The starting design is an antibody Fv, made of a heavy chain (HC) and a light chain (LC) variable domain, modelled against ABC-three component system middle component 6 from Marinobacter. The target sequence may be just one domain of that protein.

Target: MLLPSKSTRSSESIFCIASFVCNYIKDEEKTFDDVLEYLAEEYPKRVGVESLVLVFDFLYIIGKIEVSGDSFRIKL

Starting design: VH: EVQLQQSGAELVKPGASVKLSCKASGYTSTDYIFYWVKQRPGQGPEWIGEIDLEDGETKFNEKFKSKATLTVDKSSSTAYIQLSSLTSEDSAVYYCSSNPDEDSYSSIFYYWGQGTTLTVSS VL: DVVMTQTPKFLLVSAGDRVTITCKASQSVLMRLAWYQQKPGQSPKLLIYYARIRFTGVPDRFTGSGYGTDFTFTISAVQAEDLAVYFCQQSSGGTVTFGGGTKLEIK

Modelled complex:
């Protein structure tokens, strides 16, 4: 997985957010907007669209999630 | 508001070279990228390449690497494309586009110039 | 290297109809897909980026979805002003390629 070229702190944030996202979607698939809204309410730092895009890309590349229509779920 | 103003239409002979310009205004910094796109009538666009205003670094579609040269003038926020050894296949509308460098993870064409029509006629 | 296959090439519809346009990538582009509108005689305008995020000022009737290789662009209720060519664009893998376009005509 290619790390963002602008900041190494961005990659650390992505890993932390990814863990949080996986816990949120482990029992029920969620849309991108569902996850973004959840993070806005529950994550201690602001998570923008760009960061969440990188999180989903990371999770998809490592085989942790899959797409079901407009939703994302954990790949077992 | 970001605006991109391109130079006027060009009519040139085969074998010649031409230099087109794209001036940006409305950005609050010099940290953004210019993109160049070729579009022939009735066809979809083709990406030519990109150039970073801040450091002048370029990336090209391999198809255009020997055809196009990209440069910038940071002081005037202007990008240039020089097209060499022109043929009728180079007749097209040429667009410039730009986005802020903070979105450099993806080449997204947020702002577009009005286009410059290049006609190569013999 | 990434080929974007866009379908259909042409649509003739009535105002109020639902329009669906698809783009299929020859390999995964993840979420790195954008949709543009080009009205006759005008420059392209960005509508959707990251497959589903509407650009500033874009009406709600324009939506996008997809991930990986299969992407969909929808106009929920077409208006006369939507007459244009629509095309997708991928930017994964350090290159940029566009779909061939879909010409949308009303009536």

Nothing here has been measured: every structure and binding outcome is a prediction. Numbering runs sequentially along each chain and follows no antibody scheme. Binder residues carry HC or LC, and all others belong to the target.

The light chain sits against a largely helical surface. In CDR-L1, LC Leu30 rests on Asp57, Tyr60 and Ile61, LC Met31 meets Phe32 and Phe56, and LC Arg32 forms a salt bridge with Asp57. In CDR-L2, LC Tyr50 lies over Val49, Glu50 and Val53 and hydrogen bonds to Glu50, while LC Arg52 touches Phe32 and LC Ile53 touches Phe32 and Val49. The framework residue LC Tyr67 hydrogen bonds to Phe56 and Asp57 and nestles against Tyr60, Val67 and Phe72.

From CDR-H3, HC Asp101 pairs with Lys6, HC Tyr105 leans on Glu50 and Leu54, and HC Asp103 brings its negative charge close to Glu50. Each variant is compared with the reference, the best design so far, which at first is this one.

The LC L30H variant is thought to leave the binder far less able to bind the target. Leucine provides a nonpolar surface for Tyr60, Ile61 and the side of Asp57. With histidine there is no reliable pose, so new contacts cannot be read. A flat, polar ring is plausibly a poor match for this mostly greasy patch.

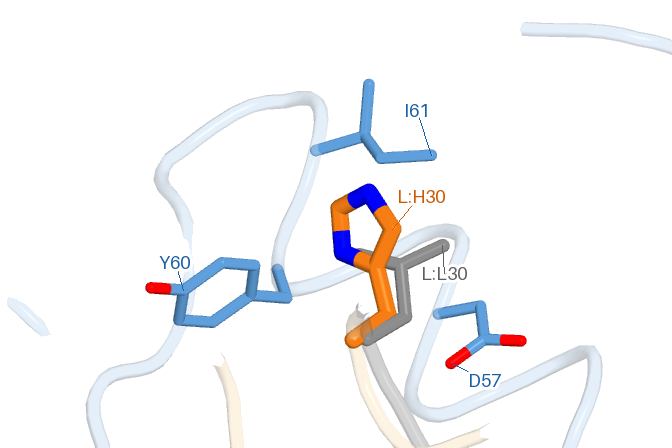
LC L30H laid onto the reference pose beside Asp57, Tyr60 and Ile61, with the old side chain gray, the new one orange and target residues blue. Dashes in these pictures mark polar contacts in a single prediction; only those that persist from model to model count as bonds in the text.

When introduced into the binder, LC Y50W is predicted to impair binding severely. Tyrosine both covers Val49 and Val53 and hydrogen bonds to Glu50, whereas the tryptophan variant cannot be placed with confidence. Indole is aromatic and can donate a hydrogen bond, but its bulk and differently positioned donor may prevent it from doing both jobs.

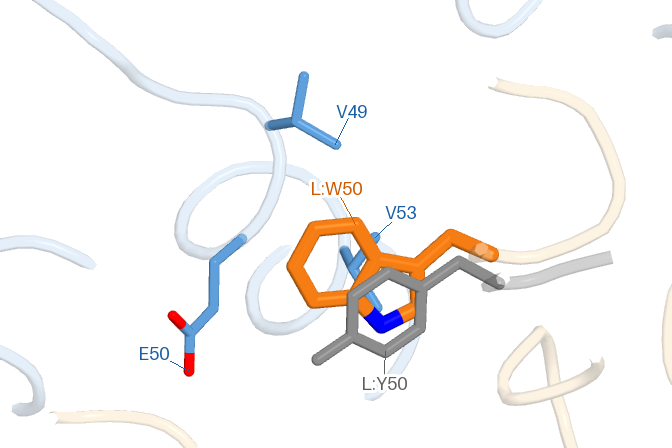
LC Y50W with target residues Val49, Glu50 and Val53.

LC L30I is flagged as probably much looser than the reference. The packing against Asp57, Tyr60 and Ile61 gives way to an uncertain pose. Isoleucine matches leucine in size and hydrophobicity but branches nearer the backbone, which suggests that shape matters here.

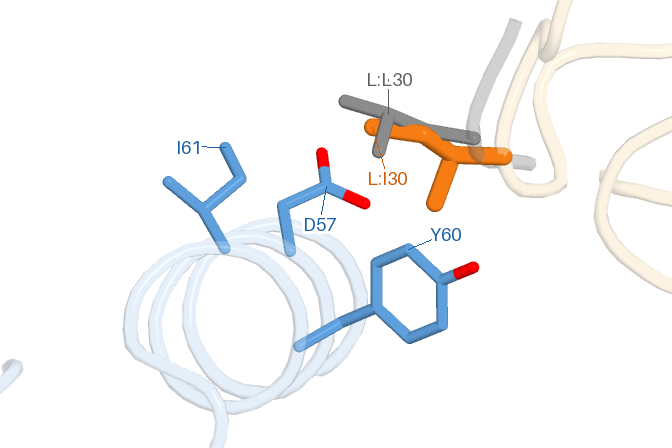
LC L30I with target residues Asp57, Tyr60 and Ile61.

Predicted affinity after LC Y50G stands far below that of the reference. Glycine removes both the ring that covers the valines and the hydroxyl that can reach Glu50, and no dependable pose remains. The added backbone freedom may also unsettle CDR-L2.

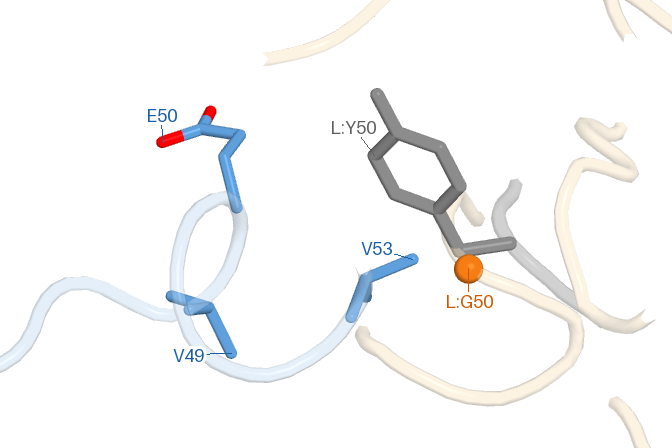
LC Y50G with target residues Val49, Glu50 and Val53.

When LC L30P is introduced into the reference, modelled binding is greatly weakened. The complex is too uncertain to assign contacts. Proline probably cannot reach Tyr60 and Ile61 as leucine does, and it constrains the backbone of a loop that also presents LC Met31 and LC Arg32.

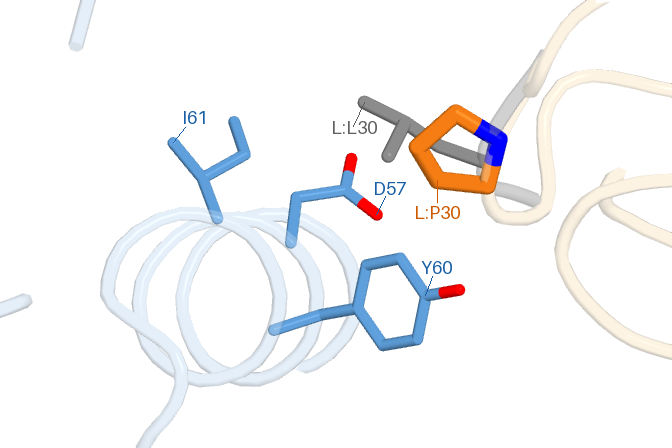
LC L30P laid onto the reference pose, with Asp57, Tyr60 and Ile61.

The LC L30K variant is expected to leave the binder much less able to bind. Although lysine could in principle pair with nearby Asp57, no trustworthy pose emerges. A flexible, charged chain seems a poor substitute for compact packing against Tyr60 and Ile61.

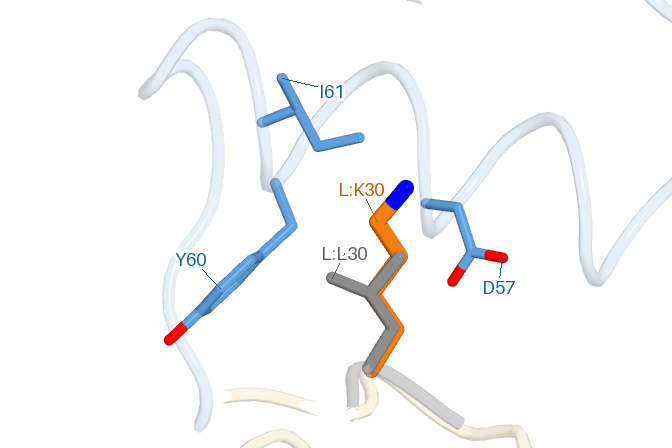
LC L30K laid onto the reference pose, with Asp57, Tyr60 and Ile61.

Introducing LC Y50I impairs predicted binding, plainly though less drastically than tryptophan or glycine at this position. Again the pose is unresolved. Isoleucine could offer the valines some hydrophobic surface, but it has neither tyrosine's flat ring nor a donor for Glu50.

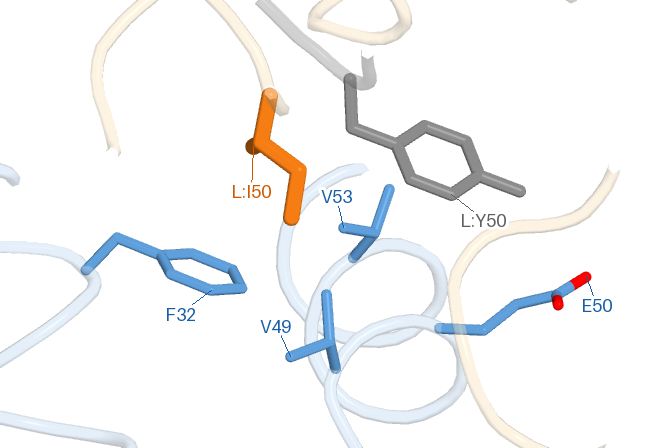
LC Y50I with target residues Phe32, Val49, Glu50 and Val53.

LC L30Q is flagged as probably looser than the reference. This variant does keep a readable pose, in which glutamine touches Asp57 but loses leucine's contacts with Tyr60 and Ile61. Nearby, LC Met31 gains contact with Phe72, and LC Tyr67 loses its hydrogen bond to the Phe56 backbone. The lost packing supports the inference that leucine's fit against Tyr60 and Ile61 is what this position contributes. The starting design remains the reference.

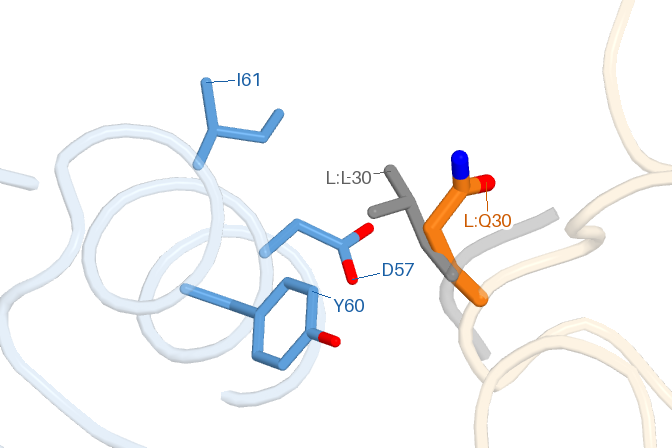
LC L30Q with target residues Asp57, Tyr60 and Ile61.

Computed affinity after LC R32H stands above that of the reference. The salt bridge from arginine to Asp57 becomes a hydrogen bond from histidine to the same residue, so a full charge pair is apparently unnecessary. A shorter, less flexible side chain may cost less to fix in place and to strip of water, although the contacts alone do not establish why it does better. This variant becomes the reference.

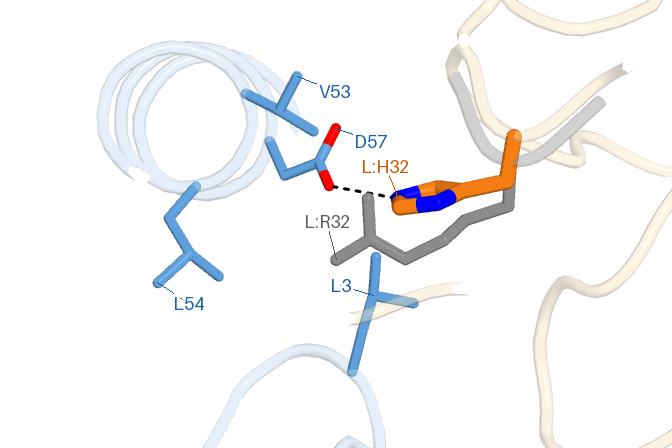
LC R32H with target residues Leu3, Val53, Leu54 and Asp57.

When LC R52M is introduced into the new reference, predicted binding is essentially unchanged. In that reference, LC Arg52 lies against Phe32 and also forms a salt bridge with Asp70. Methionine keeps Phe32, gives up the salt bridge and adds Phe72. Elsewhere, LC Gly66 gains a backbone-to-backbone hydrogen bond with Gly69, and LC Tyr67 gains a hydrogen bond to the Asp57 backbone. The gains and the loss appear to balance, and arginine is retained.

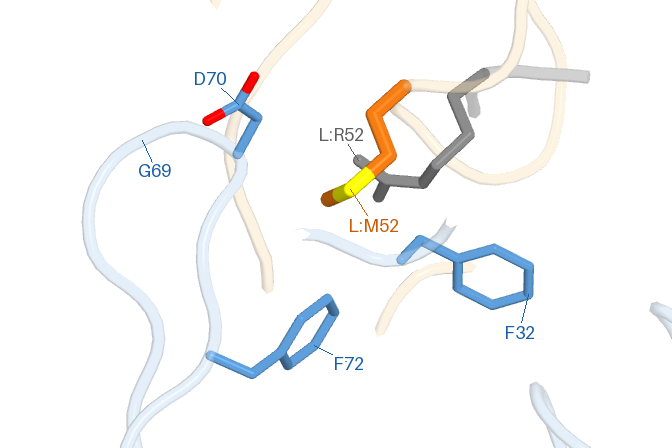
LC R52M with target residues Phe32, Gly69, Asp70 and Phe72.

The LC Y50S variant is thought to leave the binder far less able to bind, and its pose is unreliable. Serine retains a hydroxyl, but on a side chain probably too short to reach Glu50 in the same way or to cover Val49 and Val53. A hydroxyl alone does not seem to replace tyrosine.

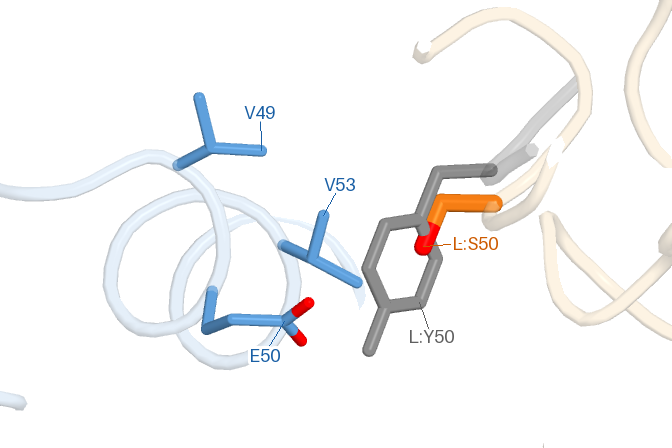
LC Y50S with target residues Val49, Glu50 and Val53.

When introduced into the binder, LC Y50L is predicted to impair binding sharply. Tyrosine's packing and hydrogen bond again give way to a complex with no settled arrangement. Like isoleucine, leucine offers hydrophobic bulk without a donor, and the contacts cannot say why it fares worse. Together, the substitutions suggest that this site needs tyrosine's combination of ring, reach and hydroxyl.

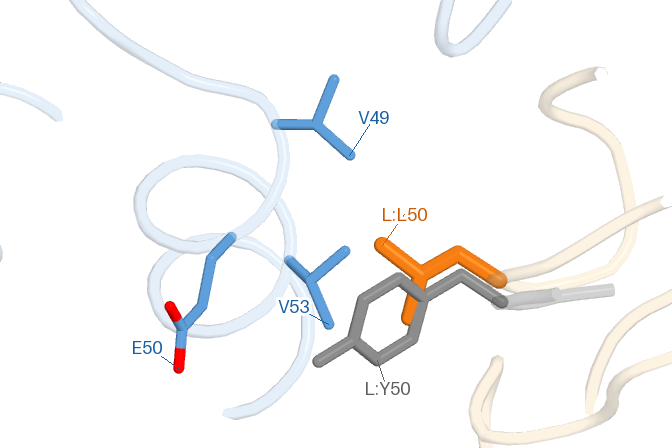
LC Y50L with target residues Val49, Glu50 and Val53.

HC Y105N is flagged as probably tighter than the reference. In the current reference, this CDR-H3 tyrosine rests on Ser5 and Leu54. Asparagine lets go of Ser5, keeps Leu54 and hydrogen bonds with Glu50, in a network involving backbone and side-chain atoms of both residues. A small neutral amide seems well suited to approaching Glu50 closely and satisfying its polar groups. The mutation is carried forward alongside LC R32H.

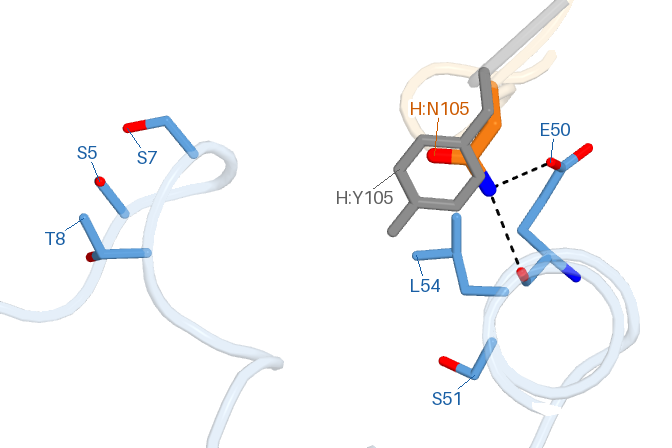
HC Y105N with target residues Ser5, Ser7, Thr8, Glu50, Ser51 and Leu54.

Expected affinity after LC I53L stands above that of the reference. Both side chains sit against Phe32 and Val49, so the contacts do not explain the gain. Moving the branch away from the backbone may let leucine settle more comfortably on that hydrophobic pair. The reference now includes LC I53L.

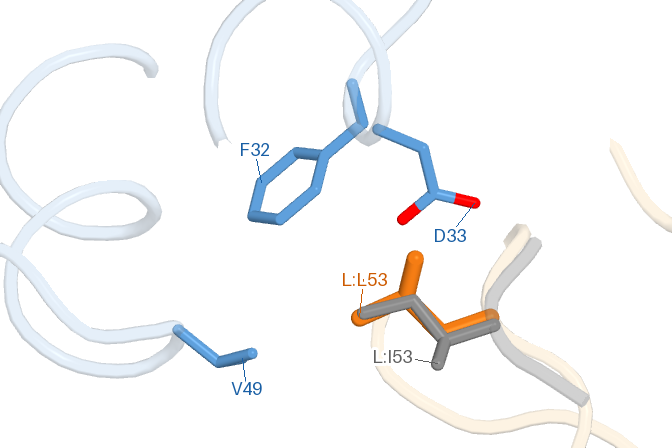
LC I53L with target residues Phe32, Asp33 and Val49.

When HC N105K is introduced into the reference, modelled binding is greatly weakened. Lysine only grazes Glu50, and asparagine's hydrogen bonds and its contact with Leu54 disappear. Opposite charge does not make up for this, which suggests that the position rewards close hydrogen-bond geometry more than electrostatic attraction. Asparagine stays.

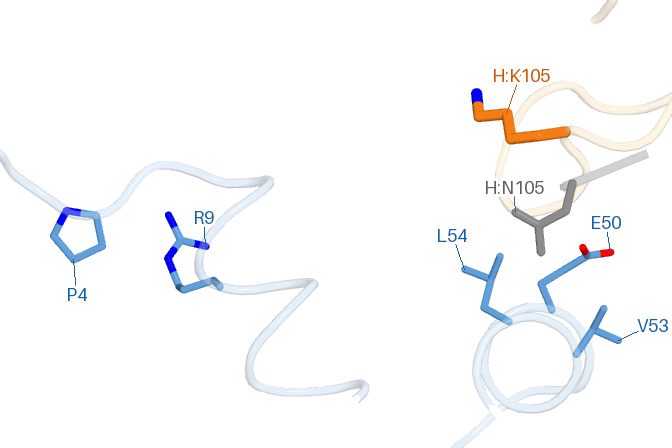
HC N105K with target residues Pro4, Arg9, Glu50, Val53 and Leu54.

The best design overall combines HC Y105N with LC R32H/I53L. It is predicted to bind far better than the starting design, and its interface is modelled with confidence.

Final design: VH: EVQLQQSGAELVKPGASVKLSCKASGYTSTDYIFYWVKQRPGQGPEWIGEIDLEDGETKFNEKFKSKATLTVDKSSSTAYIQLSSLTSEDSAVYYCSSNPDEDSNSSIFYYWGQGTTLTVSS VL: DVVMTQTPKFLLVSAGDRVTITCKASQSVLMHLAWYQQKPGQSPKLLIYYARLRFTGVPDRFTGSGYGTDFTFTISAVQAEDLAVYFCQQSSGGTVTFGGGTKLEIK

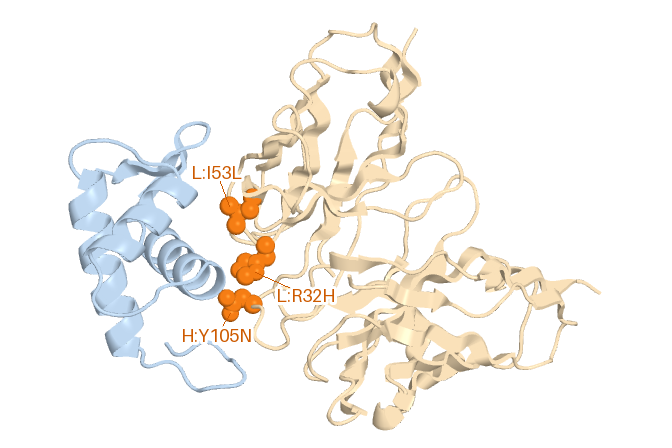
The whole final complex, with the target pale blue, the binder pale orange and the side chains that differ from the start shown as orange spheres.

Against this target, the predictions favor closely fitted hydrophobic side chains together with neutral hydrogen-bonding partners for Glu50 and Asp57. The positions most sensitive to replacement include LC Leu30, on Tyr60 and Ile61, and LC Tyr50, which covers Val49 and Val53 while bonding to Glu50. Histidine is preferred to arginine at LC 32, facing Asp57, asparagine to tyrosine or lysine at HC 105, facing Glu50 and Leu54, and leucine to isoleucine at LC 53, on Phe32 and Val49. LC 52 accepts either arginine or methionine beside Phe32.

Other contacts in the final model go untested by mutation. LC Tyr67 packs among Phe56, Tyr60, Val67 and Phe72 and bonds to Asp57, and LC Met31 meets Phe32 and Val53. HC Ser104 bonds to Glu50, HC Asp31 and HC Glu102 pair with Lys6, and HC Asp101 leaves a like charge near Glu50.

The predictions argue against replacing LC Leu30 or LC Tyr50, even with close chemical relatives, and against adding lysine at LC 30 or HC 105 merely because an acidic residue is near.